Tuning a minibinder against a hemerythrin-like protein

The target is a hemerythrin-like domain-containing protein from Oxalobacteraceae, possibly a single domain of it. The site is a mostly helical surface, and the binder has 89 residues.

Target sequence: MEQIFPQPNLSLGIIEMDKAHKVLMREIMSLMQVPNFEFVRRLPHLVELLEMDFRIEEQLMESMDYPELRAHREQHAGLLGAMHQALAKAMNGDYQLPRQVLNMLPQWLLWHLVKMDAPFVKALKIAGAKPINHLVFKPEQQSEKHPHHIGHVR

Starting binder: QIKDLKKLLKKIVEEFEKKMDDDDDDSVDDAIKYFRKNLKSFGFSKDFRKEIASFLRKNLKFFREAKKFGLGFGPDDVIDEFDFLFVDN

The predicted pose of the binder on its target:
Amino acid sequence: MEQIFPQPNLSLGIIEMDKAHKVLMREIMSLMQVPNFEFVRRLPHLVELLEMDFRIEEQLMESMDYPELRAHREQHAGLLGAMHQALAKAMNGDYQLPRQVLNMLPQWLLWHLVKMDAPFVKALKIAGAKPINHLVFKPEQQSEKHPHHIGHVR
Amino acid sequence: QIKDLKKLLKKIVEEFEKKMDDDDDDSVDDAIKYFRKNLKSFGFSKDFRKEIASFLRKNLKFFREAKKFGLGFGPDDVIDEFDFLFVDN
């Protein structure tokens, strides 16, 4: 491992996003240390955590008509594709590639936070913090946003 | 200072991208050697130079692996990550 000075700060100041990132990082680090049988058993849960985190981010970005939402979705889809491939390999008893993908996740998450989430948080500050309530209360389903968002993408 | 450091970082990542086409496992070490030599003229402390070299090494290794798995990651992402970790905070 390496140190980065200053220390990496995963907090964006948005409670629900910070909570999701903490849960996700904890599961990633735990999976790095377990034997293969437990790794295979728990890997589907990690995929679900990633999907939930990405869904929360995308829903918040949709609520603001954030112009970079499509790019975020594409990057999310890329990682989830790699994770599903890793899961399939692990279920067939091939642990090397899945462990390699797992080892990339902390760096990928930091890059994703830096590239996507930090600029988005700056946009939230300019708009005034209203989207925090949308993150906590998302009564509508994700699919309702597709037609509305497609017509609004700049 | 920092602007010049970012220019050096971007140059190194771009040159690494051109050279990482296959099995050049030593290319990370070569890039880091080049970086450390050029970094000496910047006036940063020895500890900071060590940390930023570690940052670059981590990102070059990640860049190579990310390409294998089809994960989008390029030189601009490294610079954005540097800004977040060392400049914007």
């Amino acid at each position: 491992m390496e140190q980065i000075f200053p220390q990496p700060n995963l907090s964006l100041g948005i409670i629900e996003m910070d909570k999701a990132h903490k849960v996700l990082m904890r599961e990633i680090m735990s999976l790095m240390q377990v034997p293969n049988f437990e790794f295979v058993r728990r890997l589907p849960h990690l995929v679900e955590l990633l999907e939930m985190d990405f869904r929360i981010e995308e829903q918040l970005m949709e609520s603001m008509d954030y112009p970079e939402l499509r790019a975020h979705r594409e990057q999310h889809a890329g990682l989830l594709g790699a994770m599903h491939q890793a899961l399939a390999k692990a279920m067939n008893g091939d642990y090397q590639l899945p462990r390699q993908v797992l080892n990339m996740l902390p760096q990928w998450l930091l890059w994703h936070l830096v590239k996507m989430d930090a600029p988005f948080v700056k946009a939230l500050k300019i708009a005034g913090a209203k989207p925090i309530n949308h993150l906590v209360f998302k009564p509508e389903q994700q699919s309702e946003k597709h037609p509305h968002h497609i017509g609004h993408v700049r | 200072q920092i602007k010049d450091l970012k220019k050096l970082l971007k140059k190194i990542v771009e040159e690494f991208e051109k050279k990482m086409d296959d099995d050049d496992d030593d290319s990370v070490d070569d890039a880091i050697k080049y970086f450390r030599k050029n970094l000496k003229s910047f006036g940063f402390s020895k500890d900071f130079r060590k940390e930023i070299a570690s940052f670059l090494r981590k990102n070059l290794k990640f860049f190579r692996e990310a390409k294998k798995f089809g994960l989008g990651f390029g030189p601009d992402d490294v610079i954005d990550e540097f800004d977040f970790l060392f400049v914007d905070n």

At the site, the target's hydrophobic Leu97, Val101, Met104, Trp108, Leu110, Trp111 and Val114 lie among polar Gln100, Gln107 and Lys115. All structures and binding changes here come from computational prediction rather than measurement. Each variant is compared with the baseline, the best design so far, and every swap is in the binder.

Phe62, in the binder's third helix, rests against the target's Met104, Gln107 and Trp108. How would Phe62Tyr change engagement with the target? It weakens predicted engagement, and no reliable bound arrangement emerges. Tyrosine adds only a hydroxyl, which may lack room or a hydrogen-bond partner here.

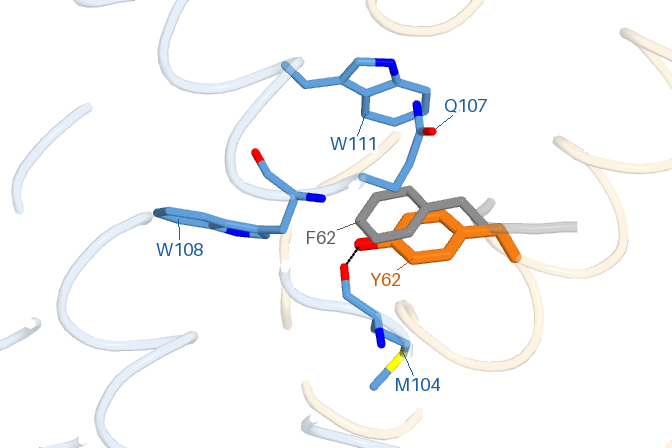
Phe62Tyr beside target Met104, Gln107, Trp108 and Trp111, with the old side chain gray, the new one orange and target residues blue. Only one of the repeated predictions is pictured each time, with dashes for its possible hydrogen bonds; a bond that most other predictions lack is treated as absent in the text.

Would Phe62Ile, replacing the same ring, be preferred over the baseline? No, the baseline is predicted to bind far better, and the variant cannot be placed with confidence. Isoleucine is hydrophobic, but its short, branched shape probably cannot cover the same surface.

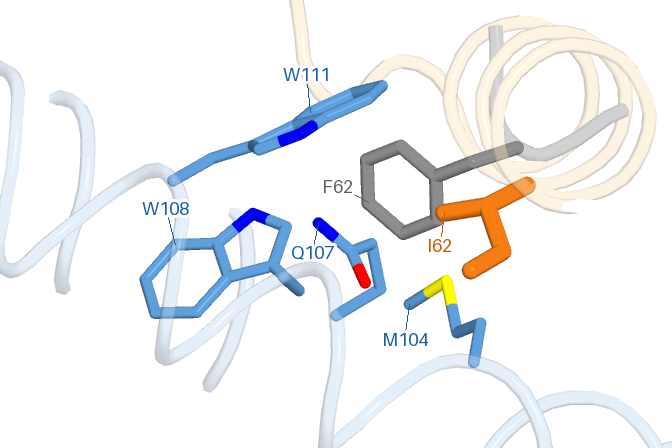
Phe62Ile with target Met104, Gln107, Trp108 and Trp111.

Is Phe62Leu likely to harm binding at this three-residue patch? Yes, the predicted harm is large, and the pose is uncertain. Leucine branches farther from the backbone than isoleucine, so branching position alone seems not to be the problem.

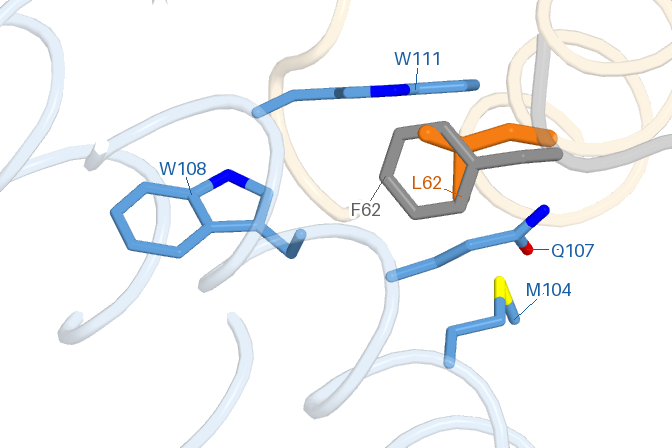
Phe62Leu near target Met104, Gln107, Trp108 and Trp111.

What's the verdict on Phe62Met, which trades those ring contacts for a flexible chain? Unfavourable, with much weaker predicted binding and no dependable pose. Flexibility apparently cannot substitute for a broad, flat face.

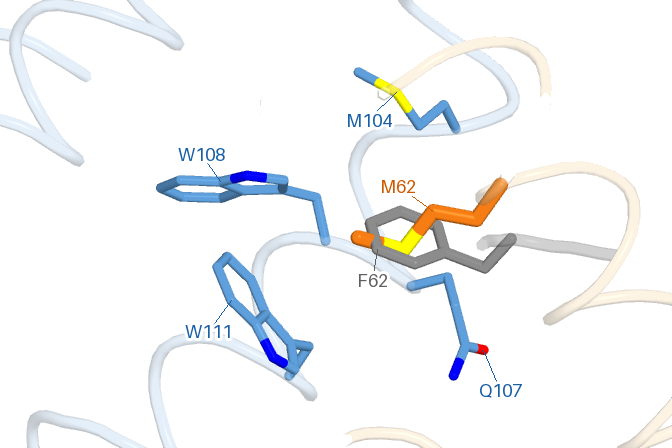
Phe62Met alongside target Met104, Gln107, Trp108 and Trp111.

Would Phe62His, offering the same patch a different ring, outcompete the baseline? No, it is predicted to lose by a wide margin, with its placement unresolved. Histidine is flat but smaller and more polar. Together, these swaps suggest that the patch needs phenylalanine's combination of size, shape and nonpolar character.

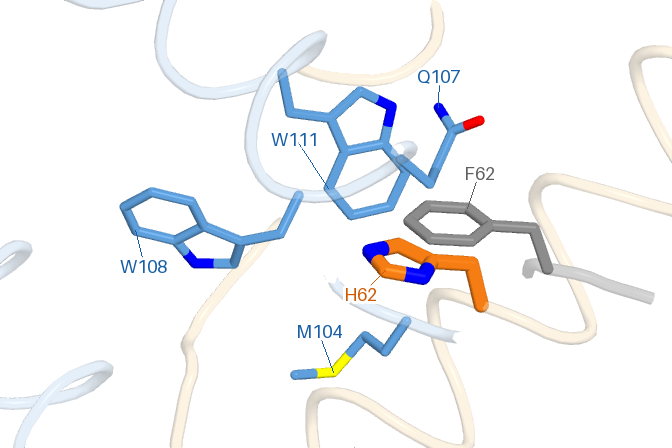
Phe62His with target Met104, Gln107, Trp108 and Trp111.

In the binder's third helix, Glu51 has no lasting target contact, while Lys58 grazes the target's Ile4 and Gln107. How would Glu51Asp/Lys58Ala change engagement? It weakens modelled engagement. Asp51 reaches target Met1, Ala58 makes no stable contact, and the binder shifts. Its Gly72 backbone hydrogen-bonds to target Gln75, and its Phe73 meets target His112 and Lys115. These additions may reflect a less suitable pose, though neither swap can be singled out.

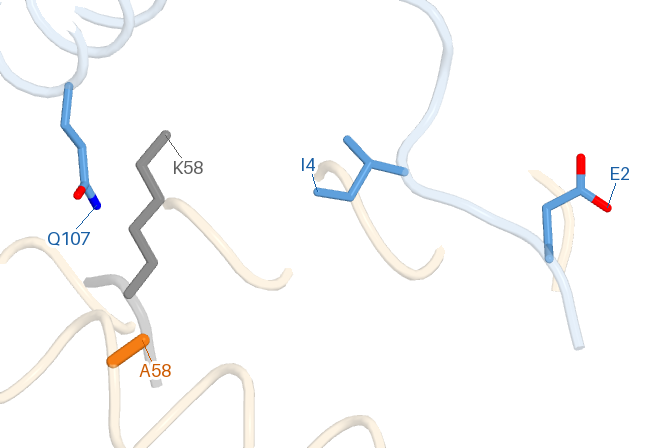
Lys58Ala with target Glu2, Ile4 and Gln107.

Besides those two positions, the binder has Glu65 against target Met104, and fourth-helix Asp77, which hydrogen-bonds to target Trp111 and forms a salt bridge with Lys115. Would Glu51Lys/Lys58Tyr/Glu65Lys/Asp77Asn be preferred over the baseline? No, predicted binding is far poorer, with no trustworthy pose. Asparagine lacks the charge for the salt bridge, a plausible cost, but the swaps also reverse two other charges and add a ring.

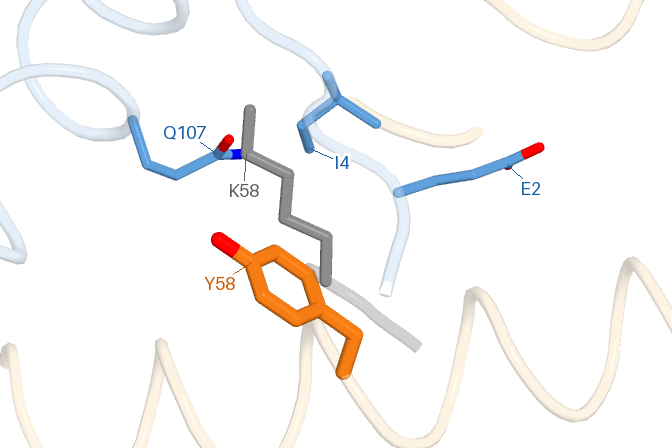
Lys58Tyr with target Glu2, Ile4 and Gln107.

Leu85, in the binder's fourth helix, touches target Pro8 and Leu110. Is Leu85Met likely to be harmful? No, it is predicted to be beneficial, and it joins the baseline. Met85 keeps only the Leu110 contact, but the binder's Phe62 and Leu71 both gain contact with target Trp111. The unbranched chain may let the binder settle more snugly around that tryptophan.

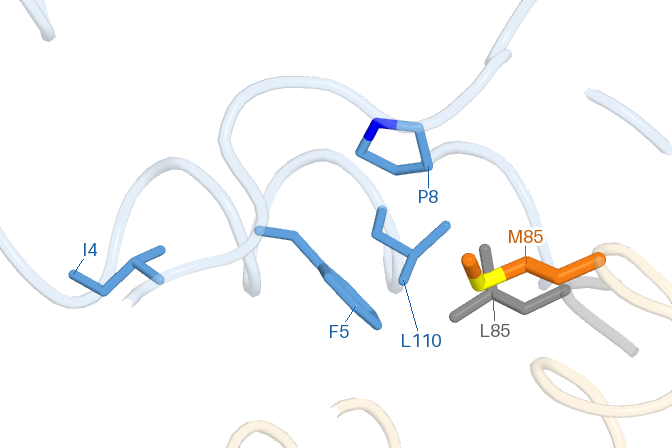
Leu85Met with target Ile4, Phe5, Pro8 and Leu110.

The binder's Glu65 lies against target Met104, while fourth-helix Glu81 now hydrogen-bonds to target Gln107 and touches Leu110 and Val114. What's the verdict on Glu65Asp/Glu81Met? Favourable: predicted binding improves, and both swaps are kept. Asp65 retains Met104 and hydrogen-bonds to target Gln100. Met81 gives up the hydrogen bond but lies against Leu110, Trp111 and Val114, a nonpolar patch that plausibly suits it better than a carboxylate. The binder's Lys68 also hydrogen-bonds to Gln100 and its Phe69 touches that residue, while its Leu71 leaves Trp111. Either swap, or both, could account for the gain.

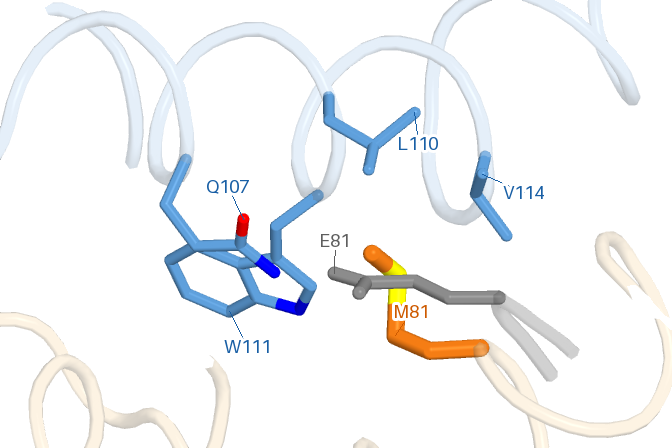
Glu81Met with target Gln107, Leu110, Trp111 and Val114.

Phe84, in the binder's fourth helix, contacts target Leu10 and Val114. Would Phe84His outcompete the baseline? Plausibly not; they look evenly matched in the prediction, so Phe84 stays. His84 keeps Val114 and loses Leu10, suggesting that this position tolerates a smaller, polar ring.

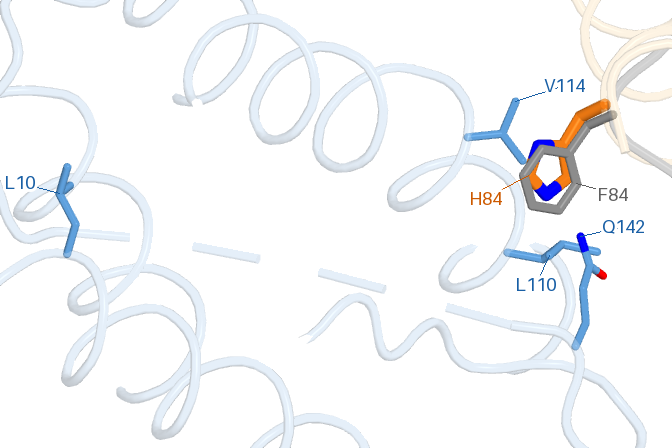
Phe84His with target Leu10, Leu110, Val114 and Gln142.

The binder's Phe62 now touches target Met104, Gln107, Trp108 and Trp111, and its Asp65 meets Gln100 and Met104. In a binder loop, Leu71 contacts target Gly78 and Met104, and Phe73 contacts Trp111. How would Phe62Asn/Asp65Phe/Leu71Val/Phe73Val change engagement? It sharply weakens predicted engagement, leaving no credible pose. Losing Phe62 could suffice, although the swaps also remove a hydrogen-bonding group and shrink two hydrophobic side chains.

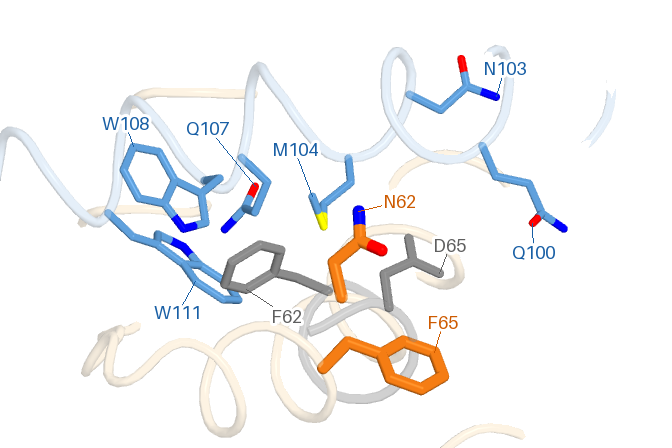
Phe62Asn and Asp65Phe with target Gln100, Asn103, Met104, Gln107, Trp108 and Trp111.

Lys10, in the binder's first helix, has no persistent target contact. Would Lys10Leu be preferred over the baseline? No; their predicted binding is about equal, and the swap is dropped. Leucine makes no lasting contact either, presumably because the position is too far from the target.

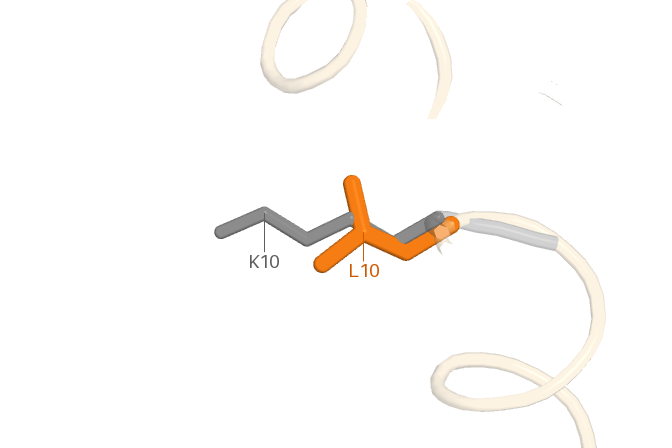
Lys10Leu, with no target residue close enough to draw.

Near Phe62 and its patch, the binder's third-helix Phe69 contacts target Ala82, Leu97, Gln100, Val101 and Met104. Its Met81 covers target Leu110, Trp111 and Val114, and its Phe84 touches Leu10 and Val114. Is Phe62Met/Phe69Trp/Met81Lys/Phe84Glu likely to be harmful? Yes, predicted binding falls steeply, and the pose is unreliable. Phe62Met was already very costly alone. Tryptophan may crowd its site and the new charges may suit nonpolar neighbours poorly, but those effects cannot be separated.

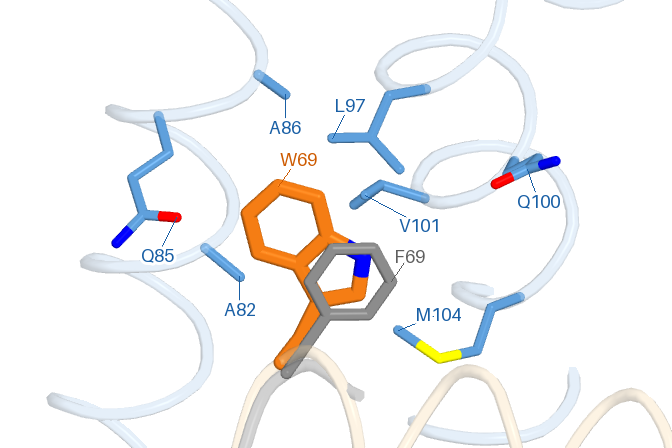
Phe69Trp with target Ala82, Gln85, Ala86, Leu97, Gln100, Val101 and Met104.

The binder's Asp4 (first helix), Arg49 (third helix) and Asp88 (loop) make no consistent target contacts, whereas Met81 touches target Leu110, Trp111 and Val114. What's the verdict on Asp4Lys/Arg49Lys/Met81Val/Asp88Gly? Unfavourable, with weaker predicted binding. Val81 keeps Leu110 and Trp111 but loses Val114, the other new residues stay out of contact, and the binder's Phe84 picks up target Leu113. Valine's shorter reach is a plausible cause, though the lost negative charges could also matter.

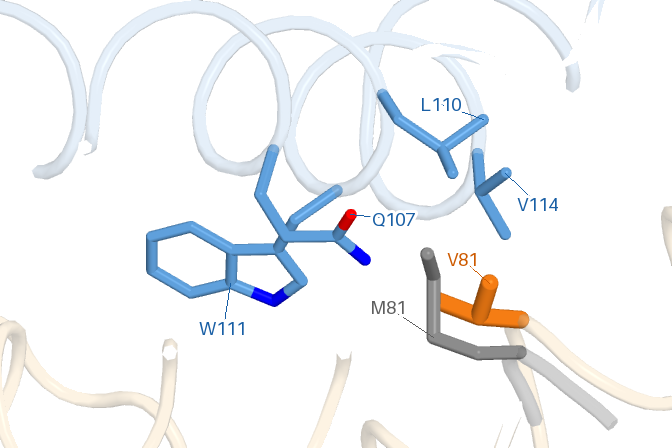
Met81Val with target Gln107, Leu110, Trp111 and Val114.

The binder's Asn38 (second helix) and Gly74 (loop) have no lasting target contacts, its Lys58 brushes target Gln107, and its Phe84 meets Leu10 and Val114. Would Asn38Lys/Lys58Leu/Gly74Lys/Phe84His outcompete the baseline? Yes, it is predicted to, and all four swaps are kept. Leu58 sits against Gln107, and His84 retains Val114 while hydrogen-bonding to the backbone of target Asn9. Neither new lysine makes a stable contact. Phe84His alone was neutral, so the gain probably depends on the other swaps or on the combination.

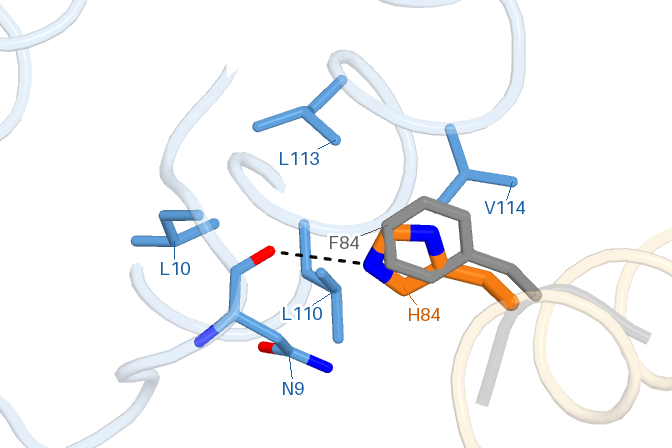
Phe84His with target Asn9, Leu10, Leu110, Leu113 and Val114.

This variant is the best overall, with a confidently modelled interface and far better predicted binding than the start. It carries Asn38Lys/Lys58Leu/Glu65Asp/Gly74Lys/Glu81Met/Phe84His/Leu85Met.

Final binder: QIKDLKKLLKKIVEEFEKKMDDDDDDSVDDAIKYFRKKLKSFGFSKDFRKEIASFLRLNLKFFRDAKKFGLGFKPDDVIDMFDHMFVDN

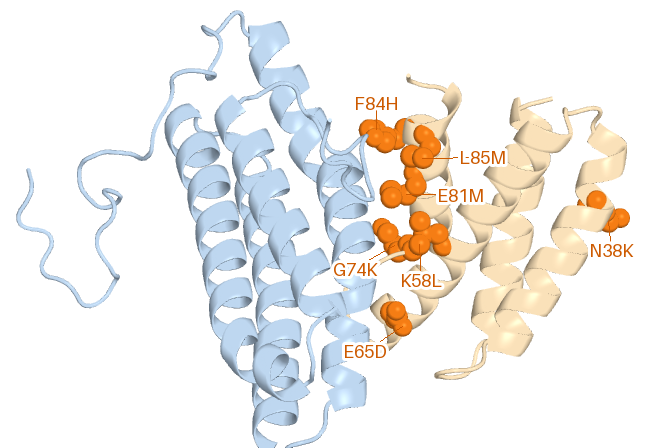
The final complex, with the target pale blue, the binder pale orange and side chains that differ from the start as orange spheres.

The predictions favour a hydrophobic centre with polar contacts around it. The clearest requirement is phenylalanine at binder position 62, against target Met104, Gln107, Trp108 and Trp111. The binder's Phe69 covers the patch around target Leu97 and Val101, and its Leu71 and Phe73 add nonpolar contacts. Methionine appears to suit position 81, spanning target Leu110, Trp111 and Val114, and is favoured over leucine at 85, perhaps indirectly.

Around this centre, the best model pairs binder Asp65 and Lys68 with target Gln100, binder Leu58 and Asn59 with target Gln107, and binder His84 with the target's Asn9 backbone. The binder's Asp77 and Asp80 form salt bridges with target Lys115. None of these polar bonds was tested in isolation. Above all, the predictions argue against replacing Phe62. More tentatively, they discourage shortening or charging position 81 and removing the negative charge at 77.